Interviewer: The target is the WYL domain-containing protein from Caudoviricetes, and the binder is a minibinder of 93 residues.

Target sequence: MSKPAQYRVYAYTKRVAAQRPYIDTEIVHMQDLQVRRWWGWQTIDEEVVPTHVKISLGAFGDTGGWVSKFTKLGTFGRDGVFTLHPHVEAKLS

Starting binder sequence: SKYLKYADLLDDIMHESFAFMEKNGIDDANDPKFIREVRRLLRRNSREQVEAIVFNLERTEPLPKVRKMMAKILEVAEEVLAEMEAEEAAAAQ

Predicted structure:
């Protein structure tokens, strides 16, 4: 019997082309919903996090009213761990 | 979602590619035999499926031991996708 799939929300930054003059790139804050594979992590959804939102290991502190789209998919846990709602996970399999 | 529709397809490609390298004693992803096999595996799929493989490969975090192999698979998949797009454009004429 195979092990249940492992999910996480992984927070990182990336450099993207700037939309303002005189700046080559901008830094955006990302959160990826990922599934664990034997070869690494695979992103199955991603979200740009507004700069006013404080992030800690895939969880959100002061959001200023902003709500992650991932709350529709599941629940945040400690240390980035993420638990999909059963109906969402069923659609993946 | 684009991430979810064909998410397991990448994992299948990874399993088969890695198995081929082990079976044939290949340790260099630049080996022509490996590249030929990766092309064969990709060509079994539709253009839409290969497009999804490329999309998902760009959103992975490989373990160190497979990083070079996955980078080569992405390179080959991009080439195959471009070929399929060109073939479709030619057939439409």
């Amino acid at each position: 019997m195979s092990k249940p799939a492992q999910y996480r929300v992984y927070a990182y930054t990336k450099r993207v082309a700037a939309q303002r003059p005189y700046i080559d790139t901008e830094i955006v804050h990302m959160q990826d919903l990922q599934v664990r594979r034997w070869w690494g992590w695979q992103t199955i959804d991603e979200e740009v996090v507004p700069t006013h939102v404080k992030i800690s290991l895939g969880a959100f502190g002061d959001t200023g009213g902003w709500v992650s789209k991932f709350t529709k998919l599941g629940t945040f846990g400690r240390d980035g761990v993420f638990t999909l709602h059963p109906h969402v996970e069923a659609k993946l399999s | 979602s684009k991430y979810l529709k064909y998410a397991d397809l990448l994992d299948d490609i990874m399993h088969e590619s890695f198995a081929f390298m082990e079976k044939n004693g290949i340790d260099d992803a630049n080996d022509p035999k490996f590249i030929r096999e990766v092309r064969r595996l990709l060509r079994r799929n539709s253009r839409e499926q290969v497009e999804a493989i490329v999309f998902n490969l760009e959103r992975t975090e490989p373990l160190p031991k497979v990083r070079k192999m996955m980078a080569k698979i992405l390179e080959v998949a991009e080439e195959v996708l471009a070929e399929m797009e060109a073939e479709e454009a030619a057939a439409a004429q």

The structures and the effects on binding discussed here are all computed: presumably sensible guesses from a structure prediction model, not measurements. The first step makes p.Leu4Phe + p.Ala7Tyr + p.His15Phe + p.Arg59Asn. How does that compare with the starting design?

Designer: It ranks worse, so the starting design remains the incumbent. Phe4, in the loop before helix 1, still packs against the target's Ile44 and Leu92 and adds Leu73. Tyr7, in helix 1, gains contacts with the target's Val35, Arg37, Ile44 and Leu92, and Asn59, in helix 3, keeps Arg59's contacts with Thr43. The visible loss is at position 15 in helix 1: His15 hydrogen-bonds to the target's Trp38, whereas Phe15 only grazes it. Phenylalanine has no polar group to replace that bond, which may contribute, but the four mutations can't be separated.

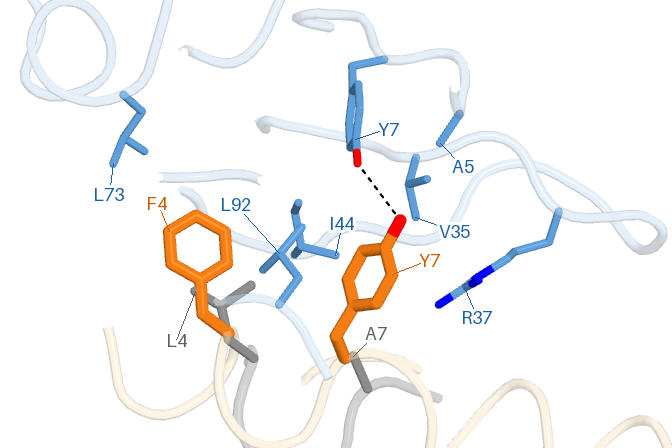
Binder mutations p.Leu4Phe and p.Ala7Tyr, with old side chains in gray, new ones in orange, and target residues including Arg37, Ile44, Leu73 and Leu92 in blue. Dashes in these pictures mark polar contacts in a single prediction; the text counts only contacts that most of the models share.

Interviewer: The next step returns to the starting design and makes p.Leu10Lys + p.Asp11Leu + p.Glu61Pro + p.Pro62Glu. What happens?

Designer: This scores far below the incumbent and is dropped. The model no longer places the binder confidently, so there are no new contacts to trust. Before the change, Leu10 in helix 1 packs against the target's Trp39, while its neighbor Asp11 forms a salt bridge with Arg37 and hydrogen-bonds to Trp38 and Trp39. In the loop after helix 3, Glu61 pairs with the target's Arg8, and Pro62 makes only slight contact. One plausible factor is that the helix swaps put a charge against an aromatic ring and a greasy chain beside an arginine.

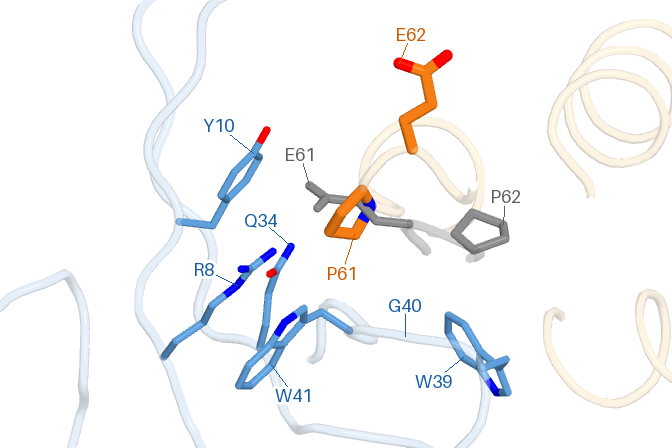
Binder mutations p.Glu61Pro and p.Pro62Glu near the target's Arg8, Tyr10, Gln34 and Trp41.

Interviewer: Now a single mutation on the same incumbent, p.Asp11Glu. Does the longer acid matter?

Designer: Hardly: predicted affinity stays about level, and the incumbent is kept. Glu11 still packs against the target's Arg37 and hydrogen-bonds to Trp38 and Trp39, though the salt bridge with Arg37 is no longer seen. Glutamate carries the same charge and polarity with a slightly longer chain, which probably explains why so little changes.

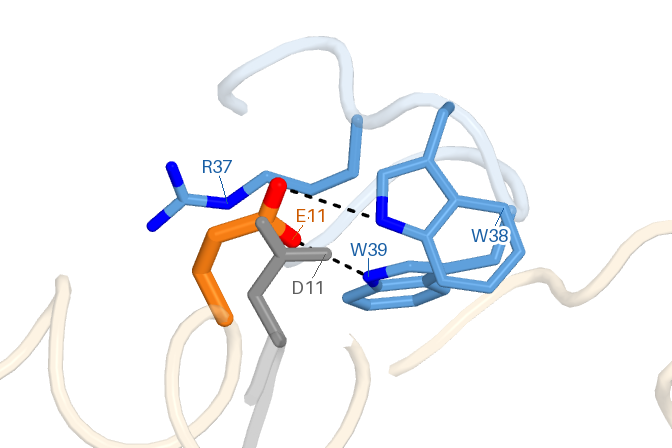
Binder mutation p.Asp11Glu near the target's Arg37, Trp38 and Trp39.

Interviewer: The following step combines p.Tyr3Ile + p.Asp11Val + p.Asn56His + p.Arg59Ile. What is the prediction?

Designer: A much weaker binder is expected, and the incumbent stands. Again the binder has no reliable placement. What was at stake is clear, though. Tyr3, near the start of the chain, packs along the target's Thr43 to Glu46 and hydrogen-bonds to Glu46. Asp11 holds Arg37, Arg59 contacts Thr43, and Asn56 lies only at the edge of Gln42 and Thr43. Isoleucine and valine cannot make the polar side-chain contacts of Tyr3 and Asp11, a likely part of the problem, but no single mutation can be blamed.

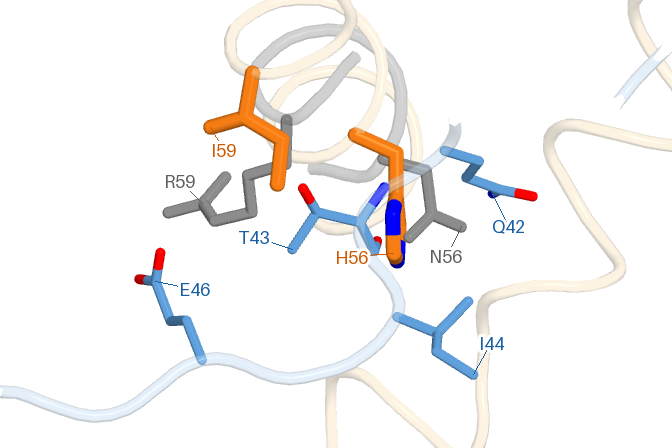
Binder mutations p.Asn56His and p.Arg59Ile near the target's Gln42, Thr43, Ile44 and Glu46.

Interviewer: Next comes p.Asp8Asn alone, in helix 1. What does removing that charge do?

Designer: It ranks better and becomes the new incumbent. Asp8 forms a salt bridge with the target's Arg37. Asn8 gives that up but hydrogen-bonds to the same arginine and also packs against Ser93. Asparagine is nearly the same size as aspartate and still polar, so it can plausibly serve Arg37 without a charge, while Asp11 remains nearby as an acid.

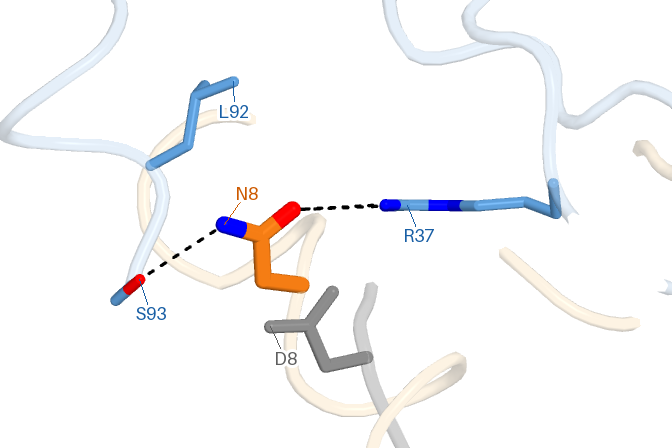
Binder mutation p.Asp8Asn near the target's Arg37, Leu92 and Ser93.

Interviewer: With Asn8 in place, the next mutation is p.Leu4Gln. Can a polar residue sit there?

Designer: Apparently so: the two designs score about the same, and Leu4 is retained. Leu4 packs against the target's Ile44, Leu73 and Leu92. Gln4 loses Leu73 but keeps the other two, and its side chain hydrogen-bonds to the backbone of Ile44. That new polar contact may offset the lost greasy one.

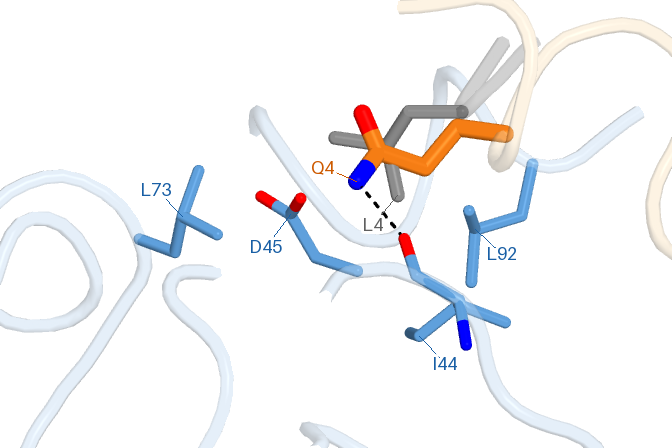
Binder mutation p.Leu4Gln near the target's Ile44, Leu73 and Leu92.

Interviewer: The next step turns to the loop after helix 3 with p.Glu61Arg. That reverses a charge; what follows?

Designer: Predicted affinity rises, and Arg61 is carried forward. In the incumbent, Glu61 forms a salt bridge with the target's Arg8, hydrogen-bonds to Gln34 and packs against Trp41. Arg61 now sits near Arg8 with the same charge, which looks unfavorable, yet it packs against Tyr10 and hydrogen-bonds to it. The backbone pairing with Trp41 survives. The contact with Tyr10 may outweigh the lost salt bridge, though that is only an inference.

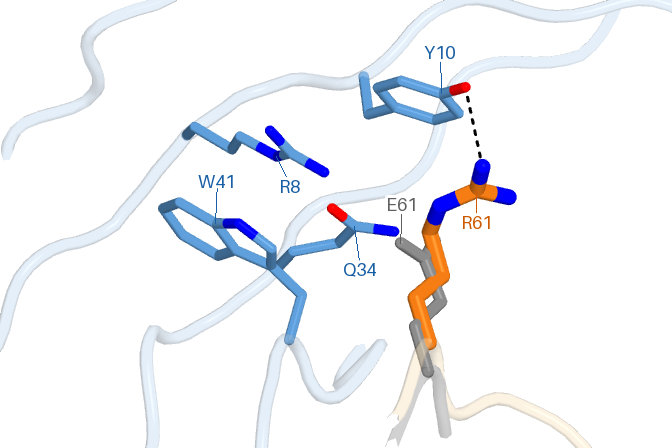
Binder mutation p.Glu61Arg near the target's Arg8, Tyr10, Gln34 and Trp41.

Interviewer: Then p.Arg61Leu tests the same position without any charge. How does it compare?

Designer: It comes out about even with the incumbent, so Arg61 stays. Leu61 packs against the target's Tyr10 and Trp41 and keeps the backbone pairing with Trp41, but loses the hydrogen bond to Tyr10. It also avoids the like charge near Arg8. A positive charge therefore doesn't seem essential here; packing against Tyr10 is what the two residues share.

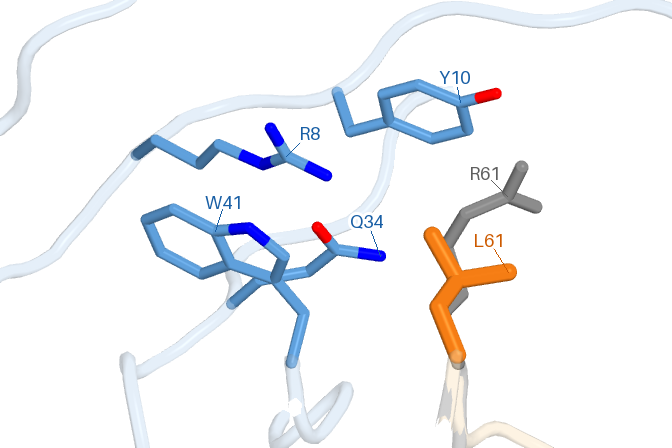
Binder mutation p.Arg61Leu near the target's Arg8, Tyr10, Gln34 and Trp41.

Interviewer: The next step makes p.Ser1Asn + p.Leu4Trp + p.His15Met + p.Pro62Tyr. What does the model expect?

Designer: It expects this to hurt badly, and the incumbent is unchanged. The binder's position becomes uncertain, so only the old contacts can be discussed. Ser1 touches the target's Asp45, with a backbone hydrogen bond; Leu4 fits against Ile44, Leu73 and Leu92; His15 hydrogen-bonds to Trp38; Pro62 has little contact. Tryptophan is much bulkier than leucine and may not fit at position 4, but the step doesn't isolate it.

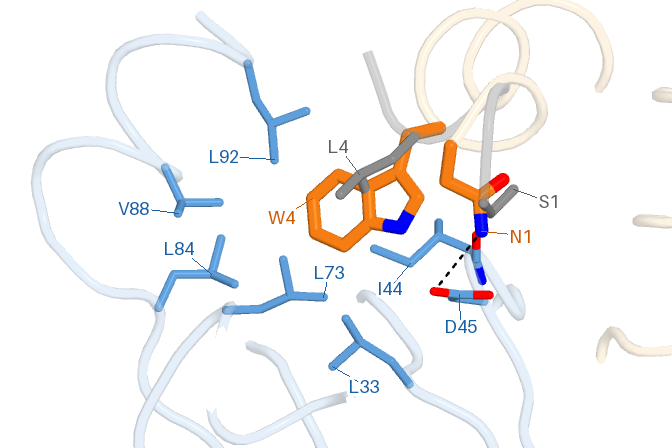
Binder mutations p.Ser1Asn and p.Leu4Trp near the target's Ile44, Asp45, Leu73 and Leu92.

Interviewer: Now p.Asn56Gln by itself, in helix 3. Does one extra carbon help?

Designer: Not here: it ranks worse and is set aside. Asn56 packs against the target's Gln42, and Gln56 hydrogen-bonds to it, which looks like a local gain. Elsewhere, however, Leu4 loses Leu73, and Lys5 loses its backbone hydrogen bonds with Ser93. Those distant losses may cost more than the new bond brings.

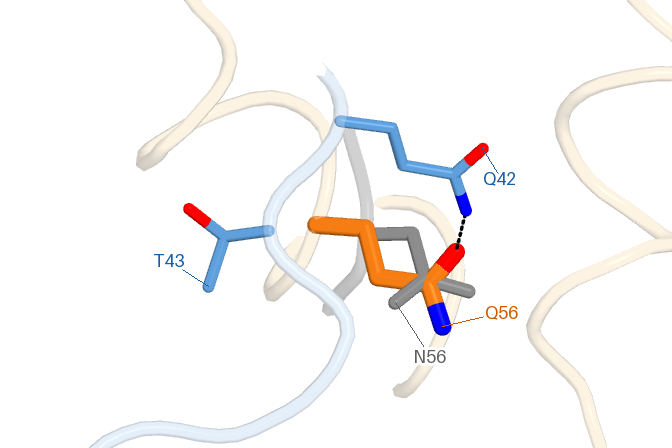
Binder mutation p.Asn56Gln near the target's Gln42 and Thr43.

Interviewer: The same glutamine returns in company: p.Lys5Gln + p.Asp11Tyr + p.Asn56Gln + p.Thr60Ile. What is the result?

Designer: The combination scores far below the incumbent and goes no further. No dependable pose emerges. In the incumbent, Lys5 pairs through its backbone with the target's Ser93, Asp11 engages Arg37, Trp38 and Trp39, and Thr60 packs against Trp39. Replacing a small acid with a bulky, uncharged tyrosine beside Arg37 may be harmful, but the shares of the four mutations are unknown.

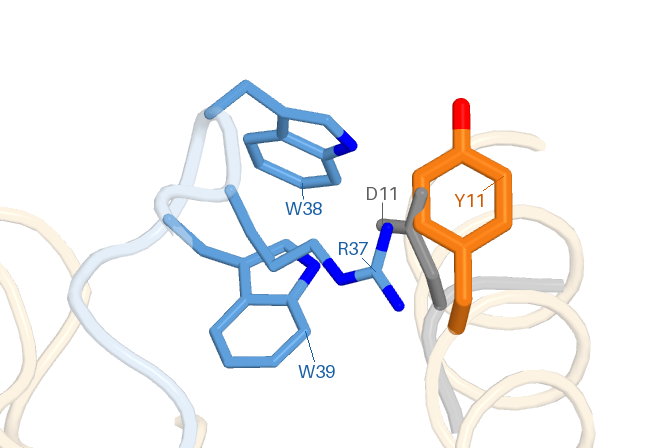
Binder mutation p.Asp11Tyr near the target's Arg37, Trp38 and Trp39.

Interviewer: Next, p.Lys5Phe on its own. What becomes of that residue's link to Ser93?

Designer: The link goes, yet the overall ranking barely moves, and Lys5 is kept. Phe5 packs against the target's Lys91 and Leu92 instead. Asn8 and Leu9 also lose contacts with Ser93, while Asn8 gains a hydrogen bond to the backbone of Leu92. New packing by the large aromatic ring possibly balances the lost hydrogen bonds.

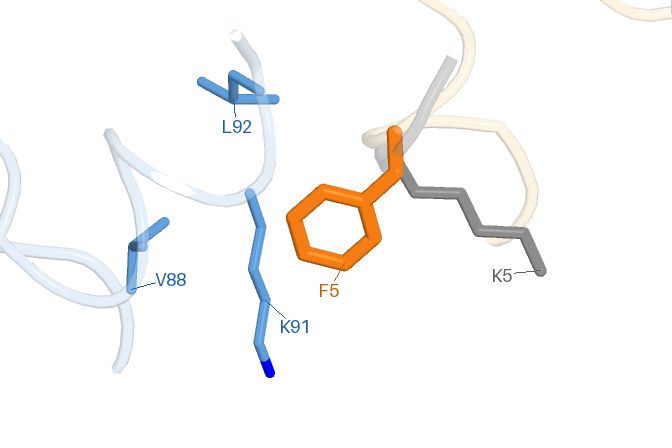
Binder mutation p.Lys5Phe near the target's Val88, Lys91 and Leu92.

Interviewer: One residue along, the next step is p.Tyr6Leu. What does it do?

Designer: Predicted affinity falls sharply, so Tyr6 remains. That is surprising from the contacts alone, because Tyr6 only brushes the target's Ser93 and Leu6 touches nothing steadily. Lys5 loses its hydrogen bonds with Ser93 and Leu4 loses Leu73, but p.Lys5Phe also gave up the Ser93 bonds at little cost. The contacts don't account for a drop this large.

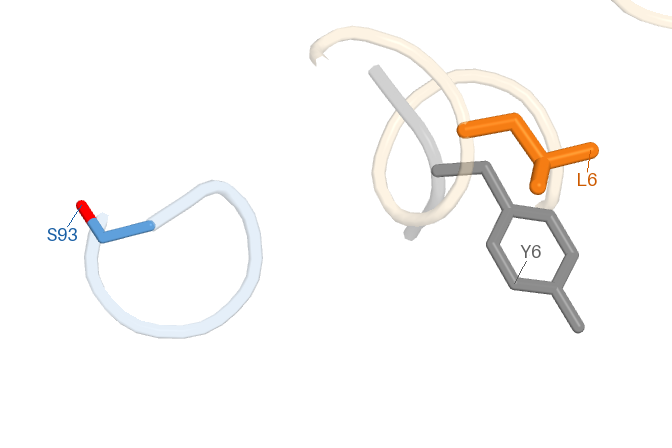
Binder mutation p.Tyr6Leu near the target's Ser93.

Interviewer: The following step groups p.Leu4Ile + p.Asp11Asn + p.Ala19Ser + p.Asn56Gln. How does it fare?

Designer: It is expected to be a stronger binder and becomes the incumbent. Ile4 packs against the target's Ile44, Asp45 and Leu73, giving up Leu92. Asn11 keeps its contact with Arg37 and a hydrogen bond to Trp39, without the salt bridge. Ser19, in helix 1, touches no target residue, just like Ala19. Gln56 now hydrogen-bonds to Gln42 and to the backbone of Ile44, and packs against Thr43 and Ile44. Arg61 loses its hydrogen bond to Tyr10. Gln56 alone ranked worse, so its value seems to depend on its partners; the added polar contacts may help, but credit belongs to the group.

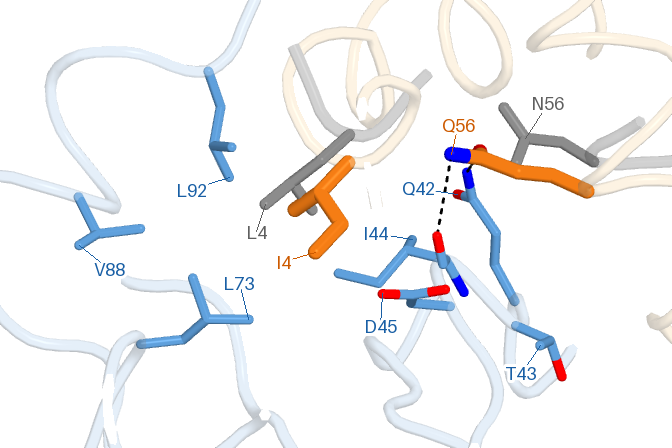
Binder mutations p.Leu4Ile and p.Asn56Gln near the target's Gln42, Thr43, Ile44 and Leu73.

Interviewer: On that design comes p.Asp27Lys, in a loop. Is the target even within reach?

Designer: No, and the score is essentially unchanged, so Asp27 stays. Neither side chain has steady contact with the target. Reversing a charge this far from the interface would be expected to matter little.

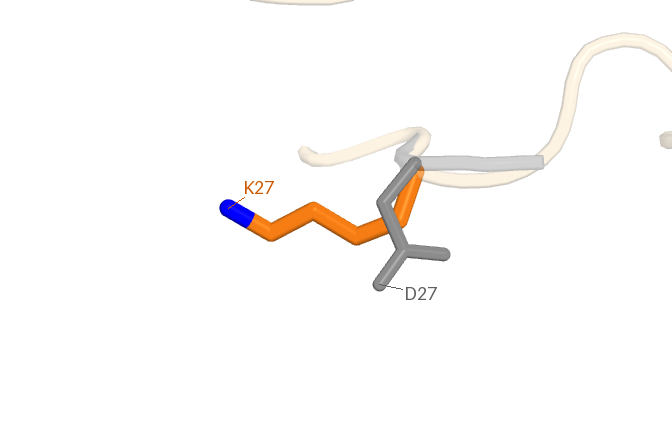
Binder mutation p.Asp27Lys, with no target residue close enough to be drawn.

Interviewer: Next is p.Leu63Phe, in the loop facing the tryptophans. What does the larger ring do?

Designer: It makes more contacts but no clear difference in rank, and Leu63 is retained. Leu63 packs against the target's Trp39 and Gly40; Phe63 adds Arg36 and Trp38. Both keep the backbone pairing with Trp39. Both are hydrophobic, which probably explains why either is tolerated, and the extra contact earns no visible gain.

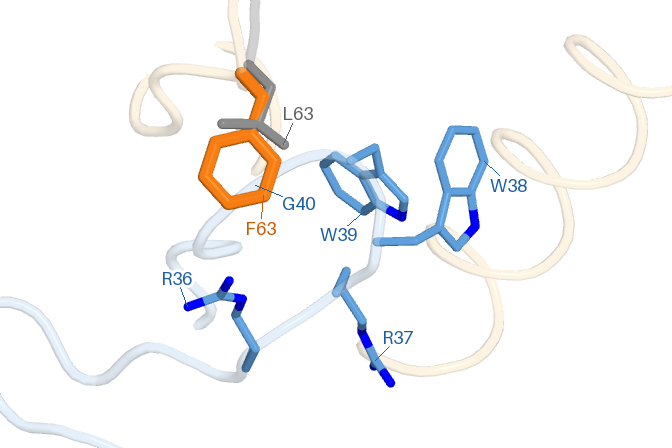
Binder mutation p.Leu63Phe near the target's Arg36, Trp38, Trp39 and Gly40.

Interviewer: The next step makes p.Ala7Pro + p.Leu10Trp + p.Phe55Glu + p.Val66Ile. What is predicted?

Designer: A far weaker binder, so the incumbent holds. The model can't settle on a binding position. Ala7 previously hydrogen-bonds through its backbone to the target's Arg37 and Gln42, Leu10 packs against Trp39 and Gln42, and Val66 covers Trp38 and Trp39. Phe55 makes only marginal contact. Proline tends to disrupt helices, and position 7 lies in helix 1, so it is a reasonable suspect, though not an isolated one.

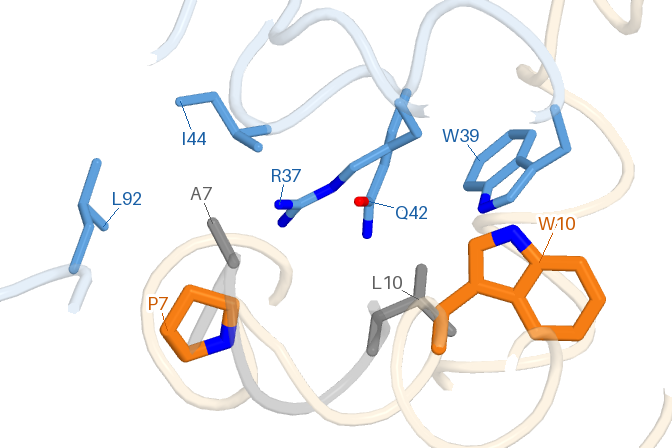
Binder mutations p.Ala7Pro and p.Leu10Trp near the target's Arg37, Trp39, Gln42 and Ile44.

Interviewer: Then p.Asn11Trp + p.Met14Trp + p.Gln56Lys + p.Lys65Phe. Do more aromatic residues suit this tryptophan-rich surface?

Designer: Not in this combination, which ranks far worse and is rejected. Confidence in the pose is lost once more. Asn11 had contacted the target's Arg37 and Trp39, Met14 had packed against Trp39, Lys65 against Trp38, and Gln56 had hydrogen-bonded to Gln42 and Ile44. Two bulky tryptophans on helix 1 may simply crowd the interface, but the other two changes cloud the picture.

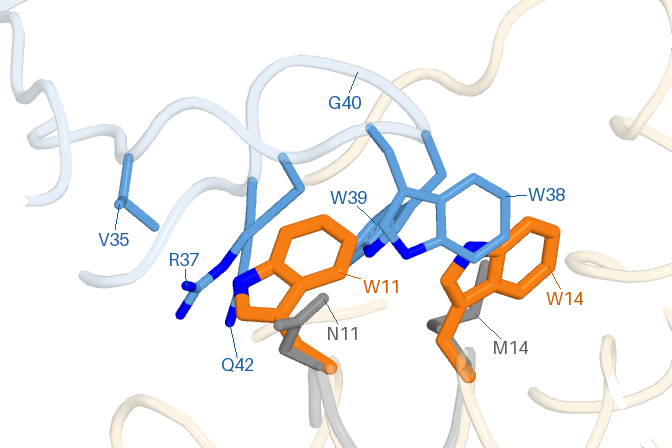
Binder mutations p.Asn11Trp and p.Met14Trp, laid onto the earlier design's pose, near the target's Arg37, Trp38 and Trp39.

Interviewer: The next step is p.Asn8Lys + p.Asn11Leu + p.Phe55Met + p.Gln56Lys. What do the contacts show?

Designer: They show a thinner polar network, and the design scores far below the incumbent. Lys8 loses the hydrogen bond to the target's Arg37 and only skims Leu92. Leu11 packs against Arg37 and Trp39 but drops the hydrogen bond to Trp39. Lys56 loses Gln56's bonds to Gln42 and Ile44, and Met55 has no steady contact. Placing a lysine near Arg37 likely adds repulsion, though the mutations were not tested apart.

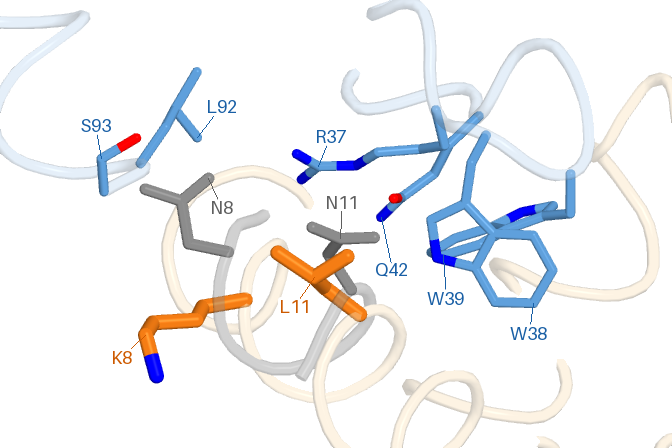
Binder mutations p.Asn8Lys and p.Asn11Leu near the target's Arg37, Trp39, Leu92 and Ser93.

Interviewer: Where does the run end?

Designer: With the incumbent from the step that brought in Ile4, Asn11, Ser19 and Gln56, on top of Asn8 and Arg61. It is predicted to rank far better than the starting design.

Final binder sequence: SKYIKYANLLNDIMHESFSFMEKNGIDDANDPKFIREVRRLLRRNSREQVEAIVFQLERTRPLPKVRKMMAKILEVAEEVLAEMEAEEAAAAQ

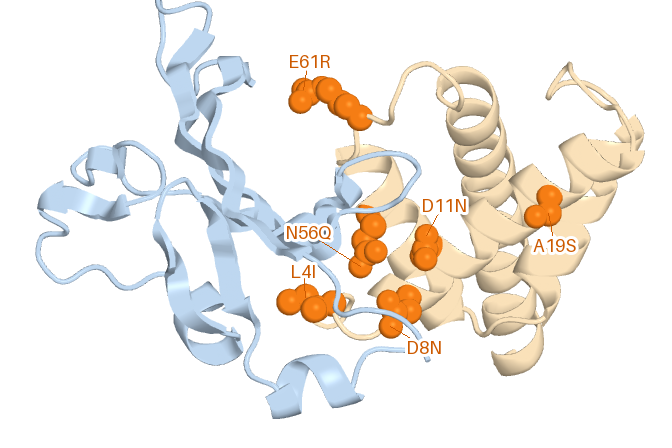
The whole final complex, with the target in pale blue, the binder in pale orange, and side chains that differ from the start as orange spheres.

Interviewer: What, then, does this target want from a binder?

Designer: The predictions favor a hydrophobic face against the target's Trp38 and Trp39, supplied by the binder's Leu10, Met14, Phe18, Leu63 and Val66. Phenylalanine also works at 63, but lysine or tryptophan at 10 and tryptophan at 14 appear only in failed groups.

Around the target's Arg37, they favor compact polar side chains. Asparagine beats aspartate at position 8. At 11, aspartate and glutamate are about equal, and asparagine belongs to an improved group; leucine, valine, tyrosine and tryptophan occur only in groups that do far worse. Lysine at 8 is also best avoided, with the same caution about grouping.

Position 4 suits a mid-sized side chain against the target's Ile44 and Leu73: leucine and glutamine are about level, isoleucine sits in an improved group, and phenylalanine and tryptophan sit in losing ones. Position 61 prefers arginine or leucine to glutamate. At 56, glutamine can reach the target's Gln42 and Ile44, but it helps only alongside other changes, and lysine there appears only in failures. Tyr6 is worth keeping even though its contacts don't say why. Finally, more contact is not automatically better, and a failed group of mutations doesn't reveal which member was at fault.